# Design review: a nanobody against a bacterial Uma2 family endonuclease

Target, a bacterial Uma2 family endonuclease (possibly a single domain): MFLAIERHVEANKLGEVFFAPVDVVLDEKNVVQPDLVFVSAANAGLLERRGIIGPPDLLVEIISASSLRRDRYDKRELYARFAVKEYWLADVANRSLEVLTLKPAAYQLLSCATNAGRIRSEVLPGFELDLASLD

Starting nanobody, numbered sequentially along the chain: QVQLVESGGGLVQAGGSLRLSCAASGYSLSNYRVGWFRQAPGKEREGVAAMAVGGGRILYADSVKGRFTISRDKGKNTVYLQMDSLKPEDTATYYCAASSPYNTDELYGQWGQGTQVTVSS

Predicted complex (target, then binder):
Amino acid sequence: MFLAIERHVEANKLGEVFFAPVDVVLDEKNVVQPDLVFVSAANAGLLERRGIIGPPDLLVEIISASSLRRDRYDKRELYARFAVKEYWLADVANRSLEVLTLKPAAYQLLSCATNAGRIRSEVLPGFELDLASLD
Amino acid sequence: QVQLVESGGGLVQAGGSLRLSCAASGYSLSNYRVGWFRQAPGKEREGVAAMAVGGGRILYADSVKGRFTISRDKGKNTVYLQMDSLKPEDTATYYCAASSPYNTDELYGQWGQGTQVTVSS
């Protein structure tokens, strides 16, 4: 999955992709370390020597049973407050991927797949990923 | 004590414009996500526009993109909703809302009383 995102971003010159470990400083009290970050070319001003300063266009979290509440509820609210455009929840154990897109009221489910199927993204135009192809 | 007060609603003809204001007291709006919502009789309340913490990123409902503009005046601690090309479908009570540090279960924890917008054909 992460390599597919990076290849798509590079091929279409959409911006920059960063893998963990990476610091995203949303403000002085809210620093997060997501598993993948995408910053669009239009948003490149967030990129500084000390990390990513401000809300990126995409954050991806790989979830586990021990992190489920934090990632589905606490981080989702935090990212909505700072207007991270898309938030992806990847569950490797259950072979699922949820793509959340931010609307004025809250995140909404844009695309999802379990075991098989395709997902899509608004911040990565033309990106499609078939979960069956990730075996 | 935190308060949000909307103003600028009224009656306007289709194709017309209004500017709504949301003035805050008790805290700085730039530290919070601010949103505009609307509710027509018999319908669910819907999000119309939102401004992220710090005022950088802005979001619109698809139904209002290109017609509505959210903005802020830091000096007056006020957020605006400029509504152009109004349609009868835009008729609703409009609410200002802000995120709250005291309510982590909801994205918007502070709400104004609402201001009525009526668009006649």
């Amino acid at each position: 999955m992460f390599l597919a995102i990076e290849r798509h971003v590079e091929a279409n010159k959409l911006g920059e992709v960063f893998f963990a470990p990476v610091d995203v400083v949303l403000d002085e009290k809210n620093v997060v370390q997501p598993d993948l970050v995408f910053v669009s070319a239009a948003n490149a001003g967030l990129l500084e020597r000390r990390g990513i300063i401000g809300p990126p266009d995409l954050l991806v979290e790989i979830i586990s049973a021990s992190s489920l509440r934090r990632d589905r509820y606490d981080k989702r609210e935090l990212y909505a407050r700072f207007a991270v455009k898309e938030y992806w929840l990847a569950d490797v154990a259950n072979r699922s991927l949820e793509v959340l897109t931010l609307k004025p009221a809250a995140y909404q489910l844009l695309s999802c797949a379990t075991n098989a199927g395709r997902i899509r993204s608004e911040v990565l135009p033309g990106f499609e990923l078939d979960l069956a192809s990730l075996d | 004590q935190v308060q949000l007060v909307e103003s600028g609603g009224g009656l306007v003809q289709a194709g017309g414009s209004l500017r709504l204001s949301c003035a805050a007291s008790g805290y700085s709006l730039s530290n919070y996500r601010v949103g505009w919502f609307r509710q027509a009789p018999g319908k669910e309340r819907e999000g119309v526009a939102a401004m992220a913490v710090g005022g950088g990123r802005i979001l619109y409902a698809d139904s209002v993109k290109g017609r509505f503009t959210i903005s802020r005046d830091k000096g007056k601690n006020t957020v605006y909703l400029q509504m152009d090309s109004l349609k009868p479908e835009d008729t609703a009570t409009y609410y200002c809302a802000a995120s709250s540090p005291y309510n982590t279960d909801e994205l918007y924890g502070q709400w104004g009383q609402g201001t009525q917008v009526t668009v006649s054909s």

All structures here are predictions, and every statement about binding is inferred from them rather than measured.

## Step 1: Asn103 to Thr

Asn103, in the binder's CDR3, only grazes Glu77 on a target helix. With Thr in its place, predicted affinity is essentially unchanged, and the starting design remains the baseline. The threonine makes no lasting contact with the target, which suggests that the original touch contributes little.

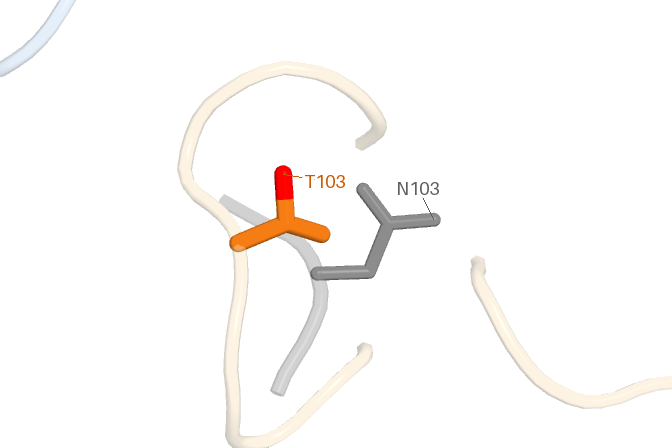
Binder Asn103 to Thr, with the old side chain in gray and the new one in orange; target residues are blue in the close-ups, but none is near enough to appear here. Only one of the repeated predictions is pictured each time, with dashes for its possible hydrogen bonds; the discussion ignores those that don't recur across predictions.

## Step 2: Asp105 to Asn

Binder Asp105, also in CDR3, brushes the same target residue, Glu77. Predicted affinity holds steady, so the mutation is not carried forward. Asn105 has no persistent target contact. Removing a negative charge near a glutamate could in principle relieve repulsion, but these groups probably meet too rarely for it to matter.

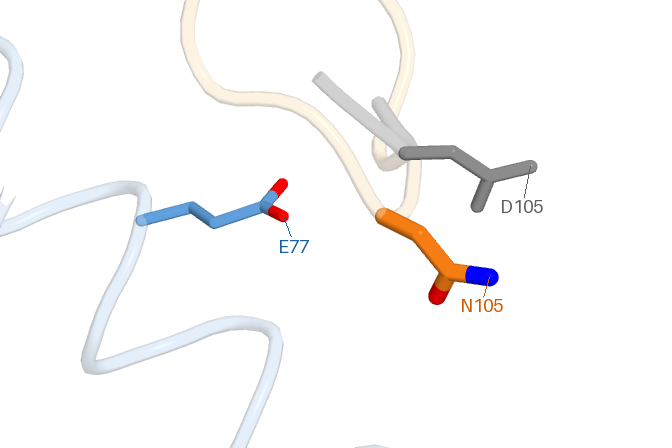
Binder Asp105 to Asn, shown with target Glu77.

## Step 3: Arg57 to Val and Leu107 to Tyr

Arg57 in the binder's CDR2 forms a salt bridge with target Asp57 and hydrogen bonds to the backbone of target Pro55, Pro56 and Ala83. It also lies against Ala83 and Lys85, close to the lysine's like charge. Binder Leu107, in CDR3, rests on target Ala80 and Arg81.

Predicted affinity decreases sharply, and the baseline stands. The variant cannot be placed reliably on the target. Valine offers neither arginine's charge nor its side-chain hydrogen bonds, and tyrosine may be too bulky for the leucine's place against the helix. Either mutation could be responsible.

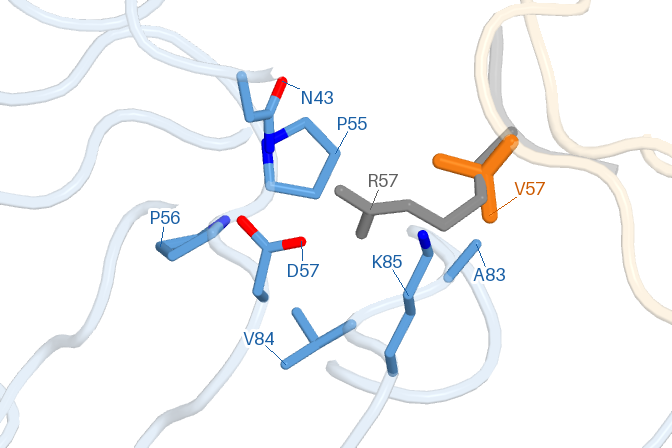
Binder Arg57 to Val, with target Asn43, Pro55, Pro56, Asp57, Ala83, Val84 and Lys85.

## Step 4: Arg57 to Trp and Tyr108 to Ile

This step changes binder Arg57, the partner of target Asp57 and the nearby backbone, together with CDR3 Tyr108. The tyrosine hydrogen bonds to the backbone of target Pro104 and leans on Ala105, both in a loop.

The result is a large decrease in predicted affinity, and neither mutation is kept. No dependable binding mode emerges. Tryptophan is large but cannot form a salt bridge, while isoleucine lacks the tyrosine's ring and hydroxyl. Polar contacts are probably lost at both sites, though their separate costs are unknown.

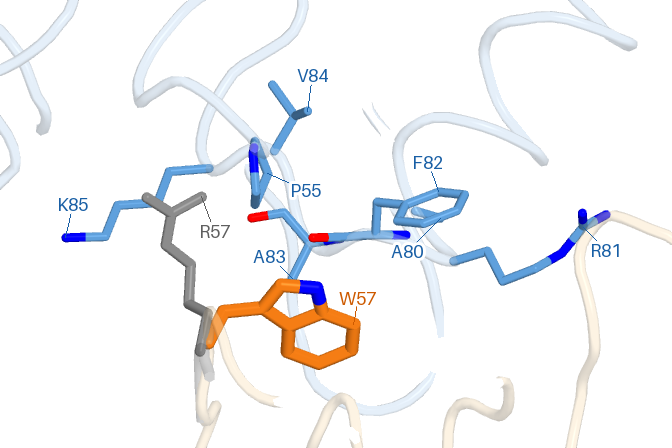
Binder Arg57 to Trp, with the variant laid onto the baseline pose beside target Pro55, Ala80, Arg81, Phe82, Ala83, Val84 and Lys85.

## Step 5: Ala50 to Pro

The methyl group of binder Ala50, in CDR2, sits against target Pro104. Predicted affinity decreases steeply with proline here, so alanine stays. The modelled complex no longer has a well-defined arrangement. Proline adds bulk, restricts the backbone and removes an amide hydrogen, any of which could disturb a close fit.

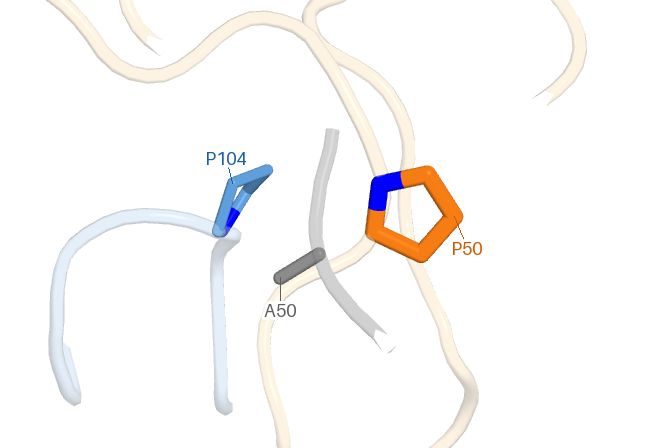
Binder Ala50 to Pro next to target Pro104, with the variant laid onto the baseline pose.

## Step 6: Arg57 to Lys and Ser99 to Arg

Binder Arg57, with its salt bridge and backbone hydrogen bonds, becomes lysine. At the same time CDR3 Ser99, which lies against target Arg81, becomes arginine.

A large decrease in predicted affinity follows, leaving the baseline as it is. The binder's placement becomes uncertain. Lysine keeps the charge but lacks the flat guanidinium group that can reach several acceptors at once. Arg99, meanwhile, would bring bulk and positive charge up to target Arg81. Both explanations are plausible, and this pair cannot separate them.

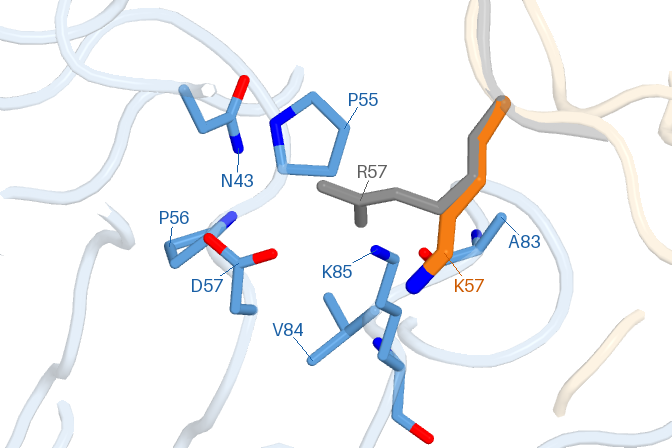
Binder Arg57 to Lys, with the variant laid onto the baseline pose near target Asn43, Pro55, Pro56, Asp57, Ala83, Val84 and Lys85.

## Step 7: Thr104 to Ser

Thr104 in the binder's CDR3 makes a glancing contact with target Glu77. The mutation leaves predicted affinity about where it was, and the baseline keeps Thr. Ser104 touches Glu77 just as lightly, so the threonine's extra methyl group appears to do little.

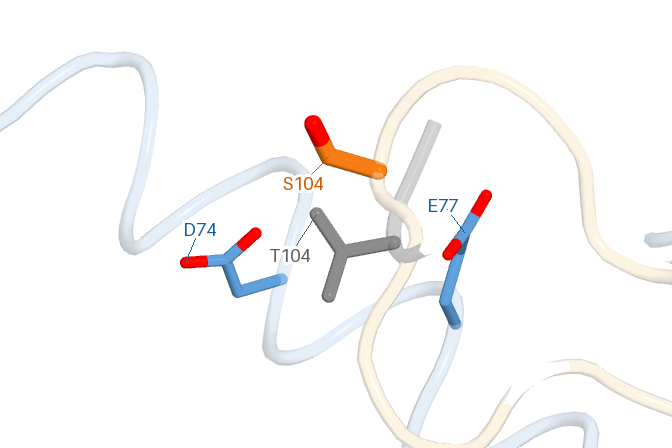
Binder Thr104 to Ser near target Asp74 and Glu77, with the old binder laid onto the new pose.

## Step 8: Ala50 to Val

Binder Ala50, which meets target Pro104, now receives a branched hydrophobic side chain. Predicted affinity decreases greatly, and the mutation is dropped. As with proline, there is no trustworthy model of the complex. Valine does not carry proline's backbone restrictions, so the simplest explanation for both results is that the space has little room beyond a methyl group.

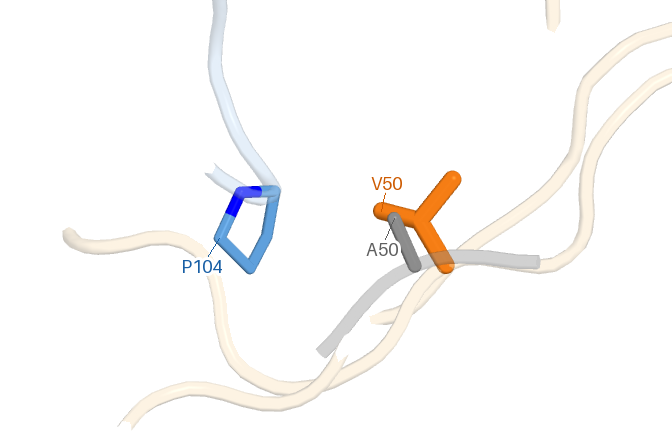
Binder Ala50 to Val, shown with target Pro104.

## Step 9: Arg33 to Asp

Arg33 in the binder's CDR1 hydrogen bonds to the backbone of target Ala80, Lys103 and Pro104, and it lies along Ala80 and Arg81. Reversing its charge causes a severe decrease in predicted affinity, so the baseline is retained. The variant finds no convincing position on the target. Aspartate offers little nonpolar surface, and it would probably place a poorly solvated negative charge among backbone carbonyls.

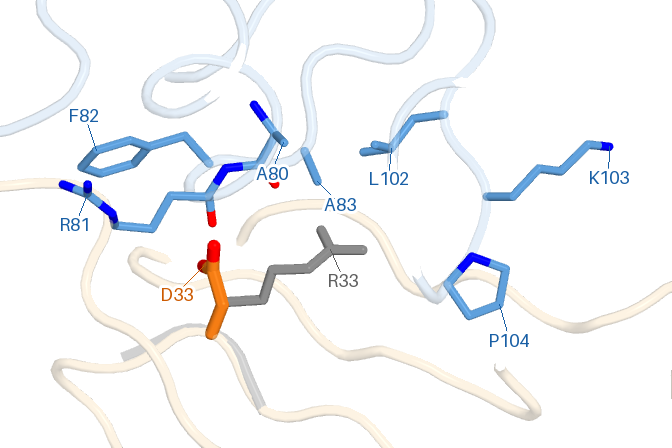
Binder Arg33 to Asp, with the variant laid onto the baseline pose beside target Ala80, Arg81, Phe82, Ala83, Leu102, Lys103 and Pro104.

## Step 10: Ser100 to Gly

Binder Ser100, in CDR3, has no consistent contact with the target. Predicted affinity increases with glycine, and this variant becomes the baseline. The backbone of Gly100 now hydrogen bonds to target Arg81. Glycine allows backbone angles that other residues disfavor, which may let the loop turn toward the arginine.

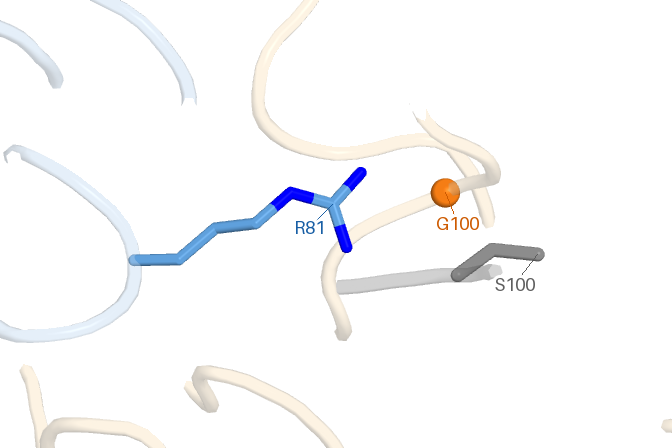
Binder Ser100 to Gly, shown with target Arg81.

## Step 11: Gly100 to Tyr

The newly placed binder Gly100, whose backbone bonds to target Arg81, is exchanged for tyrosine. Predicted affinity decreases, and glycine stays. Tyr100 only skims Arg81, and the hydrogen bond is gone. An aromatic ring can stack on an arginine, but no such pairing appears here. Since neither Ser nor Tyr makes the bond, it seems to depend on glycine's small size or flexibility.

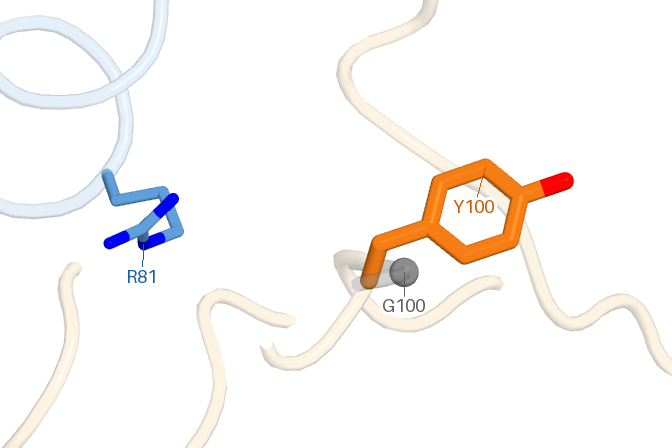
Binder Gly100 to Tyr, shown with target Arg81.

## Step 12: Thr104 to Asp

Binder Thr104, lightly touching target Glu77, takes on a negative charge. This brings a decrease in predicted affinity, so the Gly100 baseline continues unchanged. Asp104 makes only marginal contact with target Arg81, and Gly100 loses its hydrogen bond to that residue. Neutral serine is tolerated in step 7, so the charge may be shifting the loop away from Glu77 or drawing Arg81 out of position.

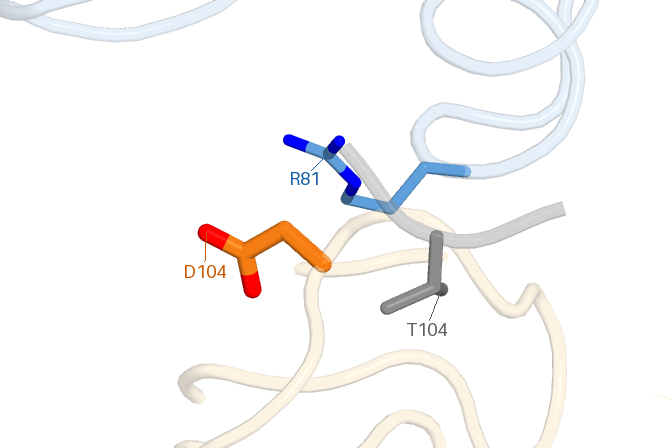
Binder Thr104 to Asp near target Arg81, with the old binder laid onto the new pose.

## Step 13: Arg33 to Leu

Binder Arg33 still contacts target Ala80 and Arg81 and bonds to the backbone of Ala80, Lys103 and Pro104. With leucine, predicted affinity increases, and Leu33 joins Gly100 in the baseline.

Leu33 rests against Arg81 and makes none of the old hydrogen bonds. Those bonds may have done little more than repay the cost of burying a charge near another arginine. Read alongside the Asp result, this suggests that the site prefers nonpolar surface, which the arginine's stem partly supplies and leucine supplies without a charge.

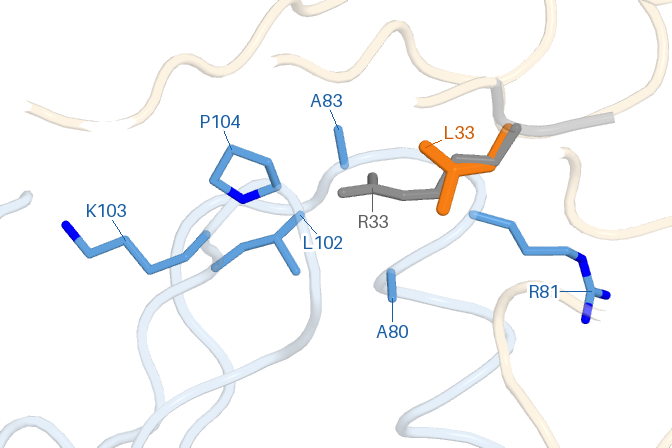
Binder Arg33 to Leu, with target Ala80, Arg81, Ala83, Leu102, Lys103 and Pro104.

## Step 14: Leu59 to Met and Tyr108 to Phe

Leu59 in the binder's CDR2 nestles against target Leu102 and Pro104. Binder Tyr108 bonds to the Pro104 backbone and contacts Ala105.

Although both mutations are conservative, predicted affinity decreases sharply, and neither is adopted. The prediction does not settle on a bound arrangement. Phenylalanine lacks the hydroxyl that probably makes the hydrogen bond, and flexible methionine may fit less snugly than leucine. The loss cannot be assigned to either alone.

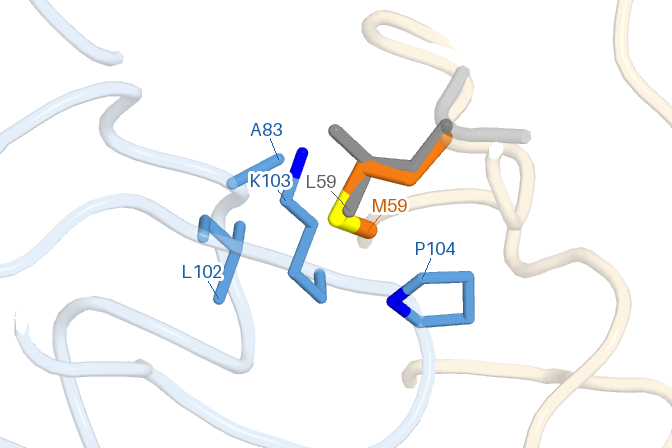
Binder Leu59 to Met, with target Ala83, Leu102, Lys103 and Pro104.

## Step 15: Ser30 to Asp and Val53 to Pro

Binder Ser30, in CDR1, makes no regular target contact. Val53, in CDR2, lies against target Arg81 and Phe82 and shares a backbone-to-backbone hydrogen bond with Arg81. Together the mutations increase predicted affinity, and both enter the baseline.

Asp30 also stays clear of the target, while Pro53 keeps only the Phe82 contact. Elsewhere in the binder, Leu107 gains packing against Arg81, Ala52 leaves Phe82 and Ala83, and Arg57 loses its bond to Pro55. These contacts do not readily explain the gain. Proline may stiffen CDR2, or aspartate may complement the target's basic residues from a distance, but neither is tested alone.

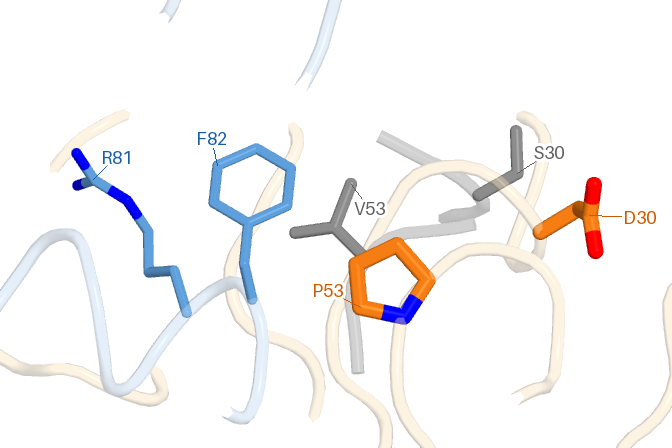
Binder Val53 to Pro and Ser30 to Asp, shown with target Arg81 and Phe82.

## The final design

The best design overall comes from step 15: QVQLVESGGGLVQAGGSLRLSCAASGYSLDNYLVGWFRQAPGKEREGVAAMAPGGGRILYADSVKGRFTISRDKGKNTVYLQMDSLKPEDTATYYCAASGPYNTDELYGQWGQGTQVTVSS

It carries Ser30 to Asp, Arg33 to Leu, Val53 to Pro and Ser100 to Gly. Its predicted affinity is far higher than that of the starting design, although the modelled interface is only moderately certain. Binder framework residue Asp62 forms a salt bridge with target Lys103 in this model. The Gly100 hydrogen bond is not among the final contacts, so it may be a fragile one.

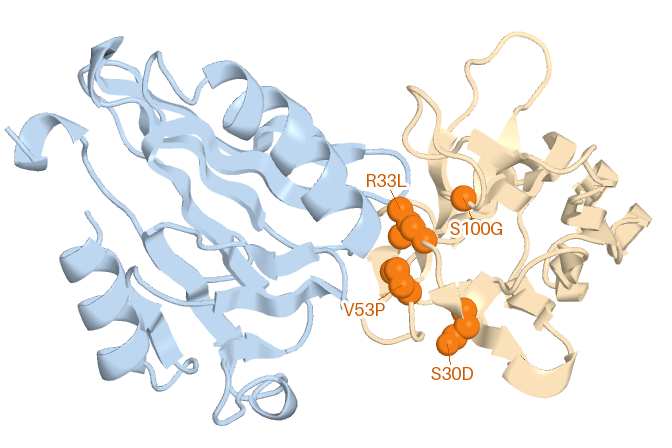
The whole final complex, with the target in pale blue, the binder in pale orange and side chains that differ from the start as orange spheres.

## What this target wants from a binder

The predictions favor mostly nonpolar packing on two target patches. At the helix bearing Ala80, Arg81 and Phe82, the binder uses Leu33, Pro53, Ser99 and Leu107. The clearest preferences there are leucine at position 33 and glycine nearby at 100. The target stretch from Leu102 to Ala105 is met by binder Phe37, Ala50, Leu59 and Tyr108, with a very small side chain favored at 50.

Two polar anchors look worth keeping: binder Arg57, paired with target Asp57 and the Ala83 backbone, and binder Tyr108, bonded to the Pro104 backbone. Every variant that replaces either has much lower predicted affinity, though each also carries a second mutation.

The predictions disfavor aspartate at binder positions 33 and 104, proline or valine at 50, and tyrosine at 100. Conservative, uncharged replacements at binder positions 103 to 105, near target Glu77, are tolerated but bring no predicted gain.